Refining a Helix-and-Strand Binder for a TonB C-terminal Region

The target is a possible energy transducer TonB, C-terminal region, from an unclassified Marinobacter. TonB proteins pass energy from the inner membrane to transporters in the outer membrane. The binder is a minibinder of 69 residues.

Target sequence: MRHLSAYRDYPRRARRLGLQGTPVVMFEFDRAGQLLSYRLLEGSPHRILDDAALNMLKQASPFPPVPDDMTSETFRFQLPVAFQLR
Starting binder sequence: SIKAEVKVKGKMLNDDSNKKYNKELIDELTEFFQEEYKKFLPQILKEIEEELEELEDEDEDEDEDEDED

The target site has three parts: a strand running from Phe75 to Gln84, with Met26 to Phe29 beside it; a helix whose exposed face includes Ala52, Ala53, Met56, Leu57 and Ala60; and a proline-rich loop from Phe63 to Met70. In the starting model, the binder's first strand pairs with the target strand through backbone hydrogen bonds, and its long helix lays Tyr21, Leu25, Leu29, Phe32, Phe33 and Tyr37 over the largely hydrophobic surface. The acidic tail makes no listed contact. Structures and binding effects alike are computed, not measured by experiment. Each round changed the current lead, which at first was the starting design.

The first round combined p.Tyr37Trp/p.Leu41Ile, both on the binder helix. Tyr37 lay against target Ala53, Met56 and Val81 and hydrogen-bonded to the backbone of Ala53; Leu41 only grazed Phe83. Tagged p.Tyr37Trp/p.Leu41Ile, the binder was predicted to bind the target as before, so the lead was kept. Trp37 lost the hydrogen bond but also reached Ala52 and Phe83, while Ile41 touched nothing steadily. The wider aromatic surface may have offset the lost polar contact.

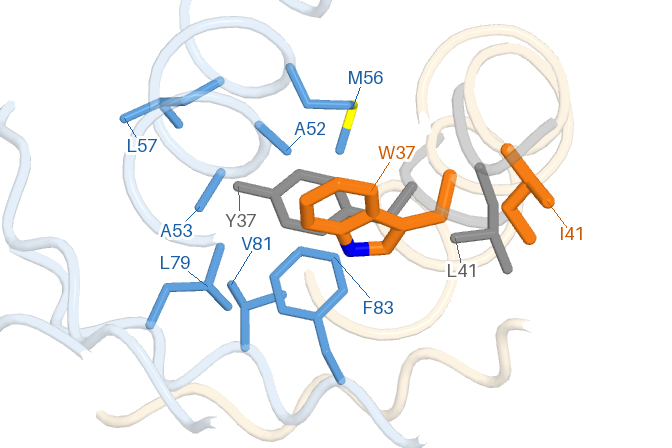
Binder mutations p.Tyr37Trp/p.Leu41Ile, with the old side chains gray, the new ones orange and target residues Ala52, Ala53, Met56, Leu57, Leu79, Val81 and Phe83 blue. Each close-up shows one of several predicted models, with close polar atoms joined by dashes; only those that persist from model to model count as bonds in the text.

The next round tested p.Ala4Ile/p.Leu25Ile/p.Phe32Leu. Ala4 lightly touched target Gln84 and Leu85, Leu25 met Val66 and Met70, and Phe32 covered Ala60, Phe63 and Pro64. Following these mutations, the complex showed unchanged predicted binding, and none was adopted. The pose shifted: Ile4 met Leu85, Ile25 moved to Phe29, Phe63, Pro64 and Phe77, and Leu32 kept only Ala60. All three new residues are hydrophobic, which probably let the surface re-pack without net loss.

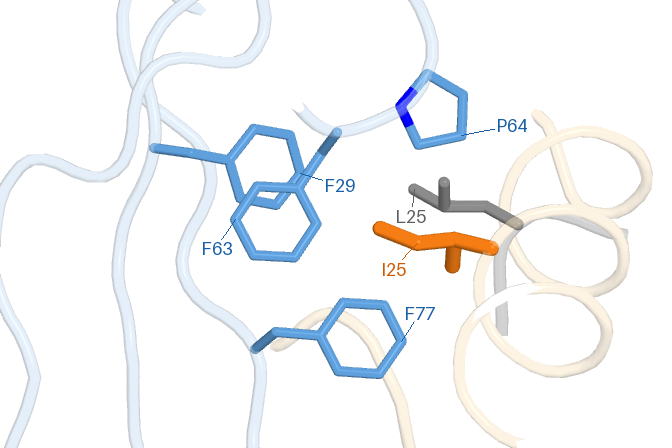
Binder mutation p.Leu25Ile, with the old binder laid onto the new pose, near target Phe29, Phe63, Pro64 and Phe77.

Another round joined p.Val8Gln/p.Glu28Arg/p.Glu68Asp. Val8, on the strand, met target Leu79 and Val81; Glu28 brushed Pro64; Glu68, in the tail, touched nothing. With these mutations applied, binding was presumably maintained, on the model's evidence, and the lead stood. Gln8 held no steady contact, Arg28 settled on Pro64, and Asp68 remained free. The strand's backbone pairing shifted, with Lys3 now bonding to Gln84 rather than Arg86. The contacts do not show what balanced the loss at position 8.

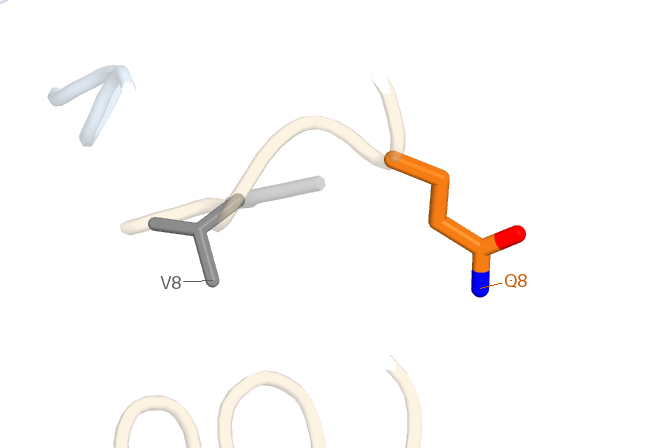
Binder mutation p.Val8Gln, with the old binder laid onto the new pose and no target residue close enough to be drawn.

The fourth round made p.Met12Ile/p.Tyr21Leu. Met12, in the loop after the strand, lay on target Phe75 and Phe77; Tyr21, early in the helix, lay on Asp69 and Met70. Here the pair was predicted to keep binding steady, and the lead did not change. Ile12 exchanged Phe77 for Met70, and Leu21 held both of the old contacts. One hydrophobic side chain probably substituted for another at position 12.

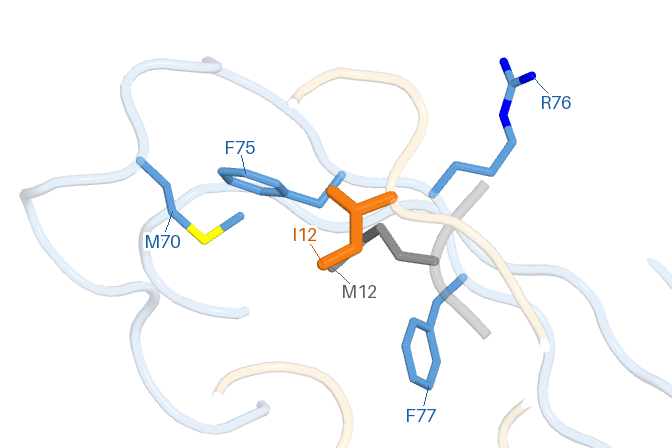
Binder mutation p.Met12Ile near target Met70, Phe75, Arg76 and Phe77.

Round five placed positive charges at p.Leu55Arg/p.Glu64Arg, two positions without steady target contacts. If the binder underwent these mutations, its complex with the target was predicted to form as readily, so neither was kept. Both arginines still missed the target, which plausibly explains the small effect, although Ile48 lost its contact with target Leu19.

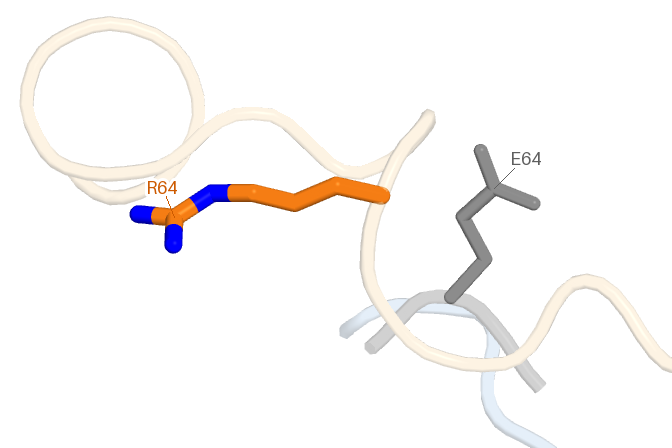
Binder mutation p.Glu64Arg, with the old binder laid onto the new pose and no target residue close enough to be drawn.

Round six brought together p.Glu5Asp/p.Leu29Phe/p.Leu41Tyr. Glu5 paired with target Gln84 through its backbone, Leu29 covered Phe29, Pro64 and Phe77, and Leu41 grazed Phe83. Tagged with these mutations, the binder was predicted to bind the target as before; the lead remained. Asp5 kept the backbone bond and added a salt bridge to Arg86, Phe29 of the binder added target Phe63, and Tyr41 made no steady contact. The extra contacts brought no predicted gain, and the model does not show why.

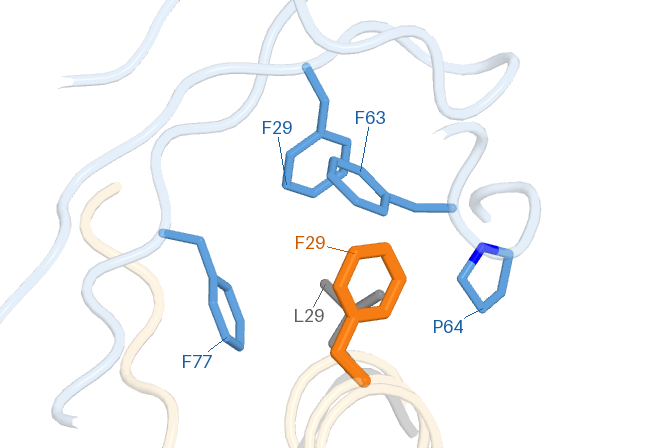
Binder mutation p.Leu29Phe near target Phe29, Phe63, Pro64 and Phe77.

Round seven introduced two acids, p.Gly10Glu/p.Phe33Glu. Gly10 touched target Phe77, Gln78 and Leu79 lightly. Phe33 sat at the middle of the helix's contact face, against Phe27, Leu57, Ala60, Phe63 and Leu79. Following these mutations, the complex showed severely impaired predicted binding, and both were dropped. The model no longer placed the binder reliably, so new contacts cannot be read. A charge at position 33, among hydrophobic target residues, is a likely cause, but Glu10 was not tested separately.

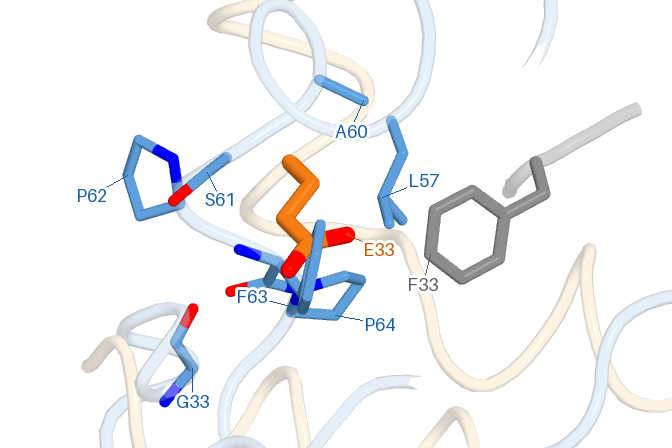
Binder mutation p.Phe33Glu, with the variant laid onto the earlier design's pose, near target Gly33, Leu57, Ala60, Ser61, Pro62, Phe63 and Pro64.

Round eight shortened two side chains and altered the tail: p.Val8Ala/p.Glu56Asp/p.Glu64Leu. Val8 met target Leu79 and Val81, Glu56 formed a salt bridge with Arg13, and Glu64 was free. With these mutations applied, binding was presumably maintained, by the model's estimate, and the lead was retained. Ala8 only brushed Pro80, Asp56 lost Arg13, and Leu64 stayed free. Neither lost contact seems essential here, though Ile44 gained target Phe83.

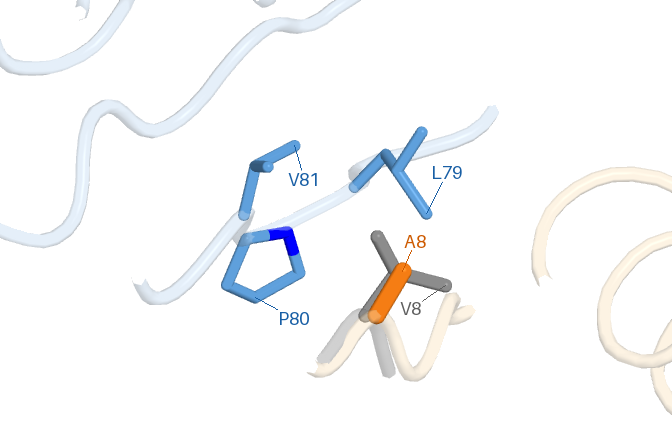
Binder mutation p.Val8Ala near target Leu79, Pro80 and Val81.

Round nine changed both ends with p.Ser1Glu/p.Glu66Gln. Ser1 grazed target Arg86, and Glu66 touched nothing. Here the mutations were predicted to keep binding steady, so the lead was unchanged. Glu1 still only grazed Arg86, and Gln66 made a slight contact with Tyr7. Such marginal contacts probably contribute little.

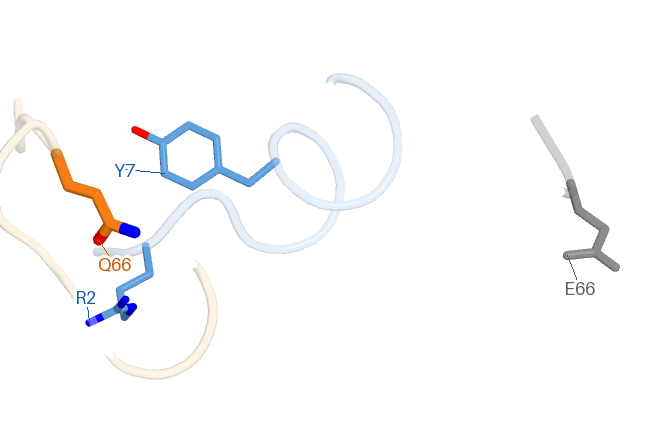
Binder mutation p.Glu66Gln, with the old binder laid onto the new pose, near target Arg2 and Tyr7.

Round ten returned to the loop with p.Met12Phe and added p.Glu49Ile on the helix. Met12 lay on target Phe75 and Phe77; Glu49 had no steady contact. If the binder underwent these mutations, its complex with the target was predicted to form more readily, and both entered the new lead. Phe12 kept both phenylalanines and added Phe29 and Met70, while Ile49 made no steady contact. The larger aromatic side chain suits this hydrophobic group and may explain the gain, although the pose also shifted and the pair was not separated.

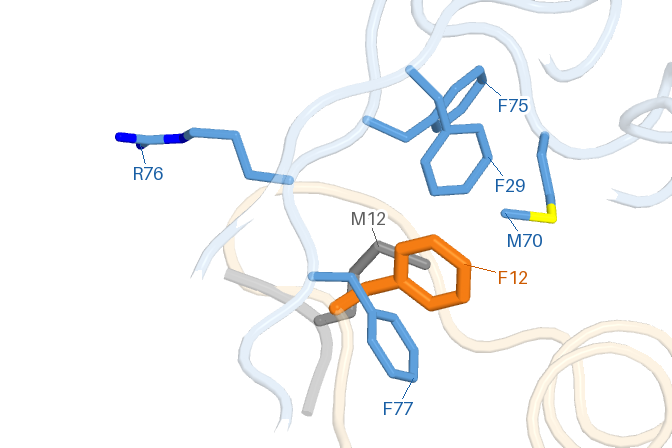
Binder mutation p.Met12Phe near target Phe29, Met70, Phe75, Arg76 and Phe77.

From this lead, the next round tried p.Glu28Asp/p.Glu53Lys. Glu28 rested on target Pro64, and Glu53 was free. Tagged with these mutations, the binder was predicted to bind the target as before, and the lead held. Asp28 only skimmed Pro64, as expected of a shorter side chain, and Lys53 lightly touched Met1.

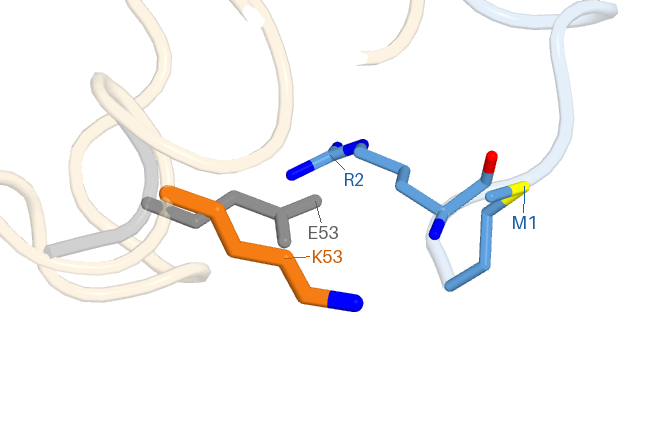
Binder mutation p.Glu53Lys near target Met1 and Arg2.

The following round paired p.Tyr21Phe/p.Phe33Thr. Tyr21 now lay on target Phe29, Pro64, Val66, Pro67 and Met70, with a side-chain hydrogen bond to the backbone of Pro64. Phe33 covered Met56, Leu57, Leu79 and Val81. Following these mutations, the complex showed impaired predicted binding, and neither was accepted. Phe21 kept its hydrophobic contacts but lost the hydrogen bond; Thr33 held only Met56 and Phe83. The smaller, more polar Thr33 probably covered the surface poorly, but the round does not separate the two changes.

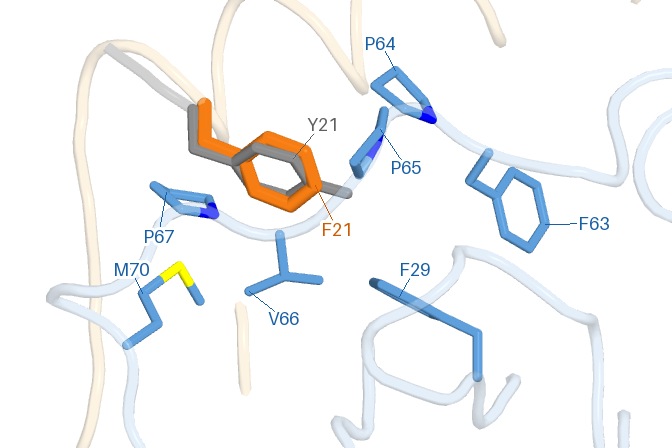
Binder mutation p.Tyr21Phe near target Phe29, Phe63, Pro64, Pro65, Val66, Pro67 and Met70.

Another round combined p.Lys11Met/p.Phe32Arg/p.Glu51Gln. Lys11 paired with target Gln78 through its backbone, Phe32 covered Met56, Gln59 and Ala60, and Glu51 hydrogen-bonded to His46. With these mutations applied, binding was presumably much reduced, according to the model, and the lead was left alone. No dependable placement remained from which to read contacts. Replacing an aromatic residue with a charged one at position 32 is a plausible cause, though not an isolated one.

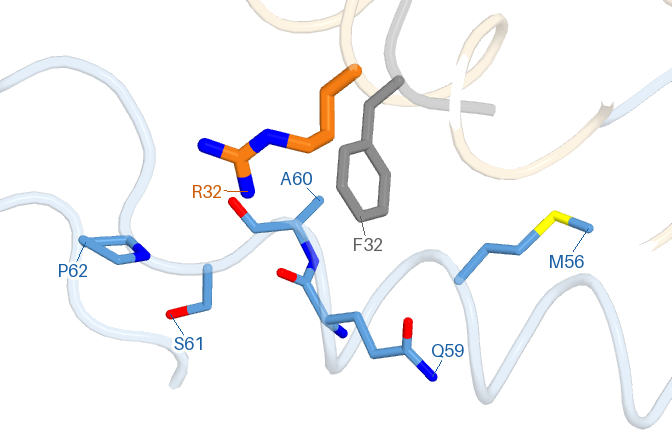
Binder mutation p.Phe32Arg, with the variant laid onto the earlier design's pose, near target Met56, Gln59, Ala60, Ser61 and Pro62.

Next, p.Tyr21Phe was tested again, this time with p.Ile2Asp. Ile2, near the start of the chain, met target Tyr7 and Leu85; Tyr21 had the contacts described two rounds earlier. Here the pair was predicted to raise binding, and both mutations joined the lead. Asp2 only grazed Leu85 and Arg86. Phe21 exchanged Phe29 for Pro65 and kept the other hydrophobic contacts. An aromatic side chain without a hydroxyl may suit this proline-rich loop, but the contribution of Asp2 remained open.

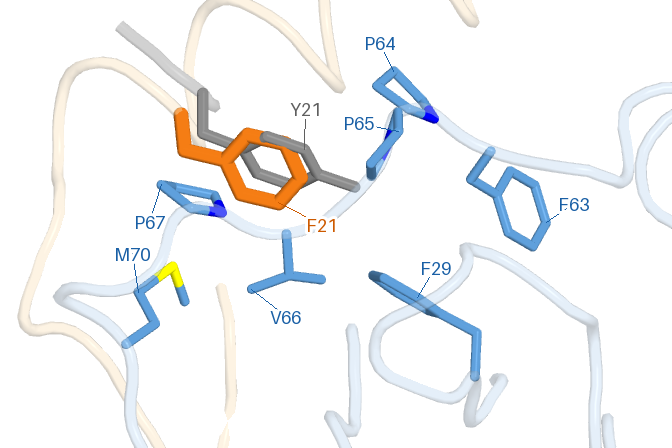
Binder mutation p.Tyr21Phe near target Phe29, Phe63, Pro64, Pro65, Val66, Pro67 and Met70.

The round after that made p.Lys3His/p.Glu28Asp. Lys3 paired with target Arg86 through its backbone, and Glu28 lay on Pro64. If the binder underwent these mutations, its complex with the target was predicted to form as readily, so the lead stayed in place. His3 preserved the backbone bond, which may be why the change of side chain mattered little; Asp28 again only skimmed Pro64.

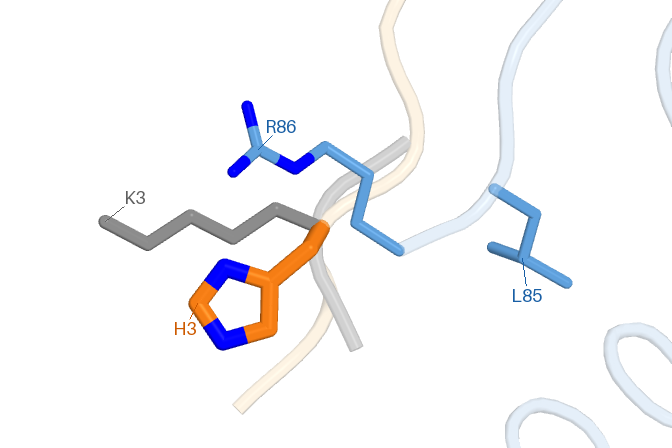
Binder mutation p.Lys3His near target Leu85 and Arg86.

A further round reversed one accepted change, with p.Asp2Ile/p.Asn22Gln. Asp2 grazed target Leu85 and Arg86, and Asn22 lay on Phe77. Tagged with these mutations, the binder was predicted to bind the target as before, and Asp2 and Asn22 were retained. Ile2 lay on Leu85, and Gln22 stayed on Phe77. Position 2 thus seems tolerant, making p.Tyr21Phe the likelier source of the earlier gain, though Gln22 could have masked an effect.

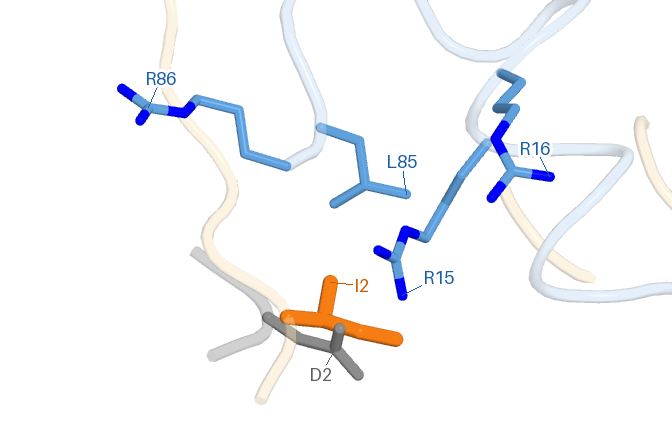
Binder mutation p.Asp2Ile near target Arg15, Arg16, Leu85 and Arg86.

The next set was p.Phe32Lys/p.Tyr37Phe/p.Glu53Lys. Phe32 lay on target Gln59 and Ala60; Tyr37 lay on Phe83 and hydrogen-bonded to the backbone of Gln84; Glu53 was free. Following these mutations, the complex showed severely impaired predicted binding, and all were discarded. The pose shifted: Lys32 met Ala60 and Pro64, Phe37 met Ala53, Met56 and Val81, and Lys53 remained free. A charge at position 32 again accompanied a large loss, which makes it a suspect.

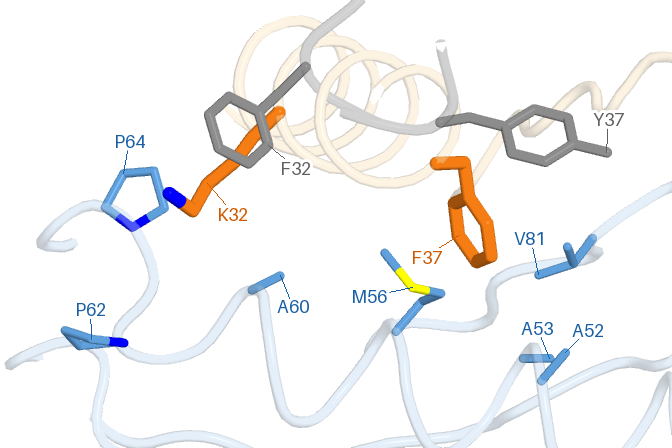
Binder mutations p.Tyr37Phe/p.Phe32Lys, with the old binder laid onto the new pose, near target Ala52, Ala53, Met56, Ala60, Pro62, Pro64 and Val81.

Position 37 was then changed again, in p.Tyr37Leu/p.Phe40Gln. Tyr37 had the same contacts as in the previous round, and Phe40 had no steady contact. With these mutations applied, binding was presumably enhanced, in the model's view, and both became part of the lead. Leu37 gave up the hydrogen bond but covered Phe83 and Leu85; Gln40 slightly touched Ala52 and Met56. The hydrophobic match at position 37 may have helped, but the pair was not separated.

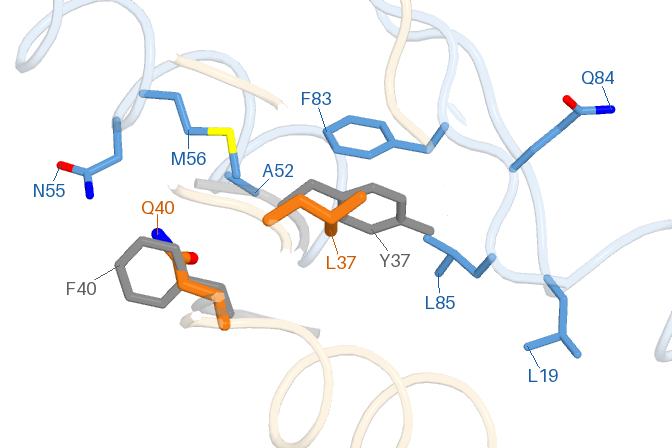
Binder mutations p.Tyr37Leu/p.Phe40Gln near target Leu19, Ala52, Asn55, Met56, Phe83, Gln84 and Leu85.

The round that followed combined p.Glu5Gln/p.Asn14Glu/p.Ile26Thr. Glu5 paired with target Gln84 through its backbone, Asn14 hydrogen-bonded to the backbone of Thr74 and Arg76, and Ile26 lay on Phe77. Here the mutations were predicted to raise binding, and all three were adopted. Gln5 kept its backbone bond, Thr26 stayed on Phe77, and Glu14 formed a salt bridge with Arg76. That pairing of opposite charges may have contributed, but no single change can be credited.

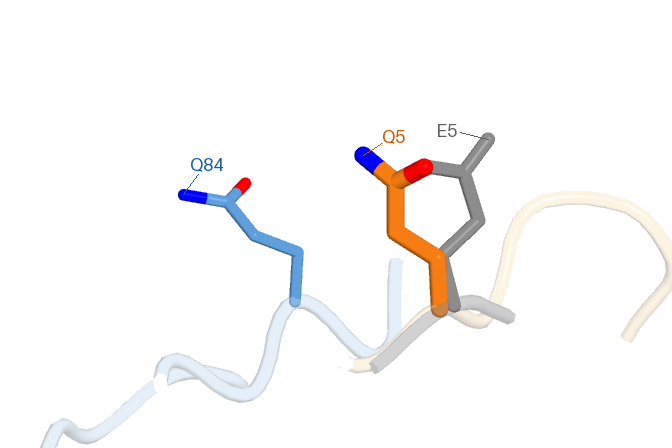
Binder mutation p.Glu5Gln near target Gln84.

This last lead was the best design overall, with predicted binding far better than that of the starting design.

Best binder sequence: SDKAQVKVKGKFLEDDSNKKFNKELTDELTEFFQEELKKQLPQILKEIIEELEELEDEDEDEDEDEDED

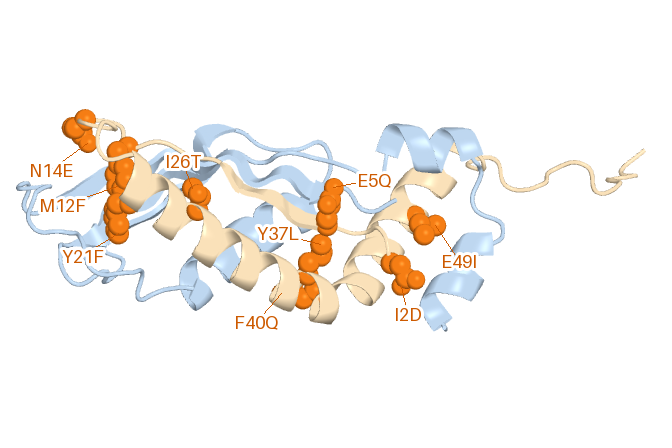
The whole final complex, with the target pale blue, the binder pale orange and the side chains that differ from the start shown as orange spheres.

The predictions favor a binder that pairs its first strand with the target's edge strand and covers the neighboring hydrophobic surface with its helix. Backbone bonds from binder positions 5, 7, 11 and 13 to target Gln84, Ala82, Gln78 and Arg76 support the strand. Position 5 kept its bond as Glu, Asp or Gln, while position 8 tolerated Val, Gln and Ala in the combinations tried.

Position 12 favors a large hydrophobic side chain: Phe accompanied a gain, whereas Ile did not. Position 21 faces target Pro64 to Met70 and suits Phe, though its one loss came alongside p.Phe33Thr. Position 33 should stay aromatic, since Glu and Thr both accompanied losses. Position 32 suits Phe and tolerated Leu, but Arg and Lys accompanied large losses. Position 37 appears to need hydrophobic cover more than Tyr's hydroxyl: Trp held steady and Leu accompanied a gain, while Phe was tried only beside the suspect Lys32. At position 14, Glu can pair with target Arg76.

The main thing to avoid is charge at positions 32 and 33, where the helix meets hydrophobic target residues. Changes in the acidic tail did little. Because most mutations were tested in groups, these preferences are best treated as predictions to be checked one position at a time.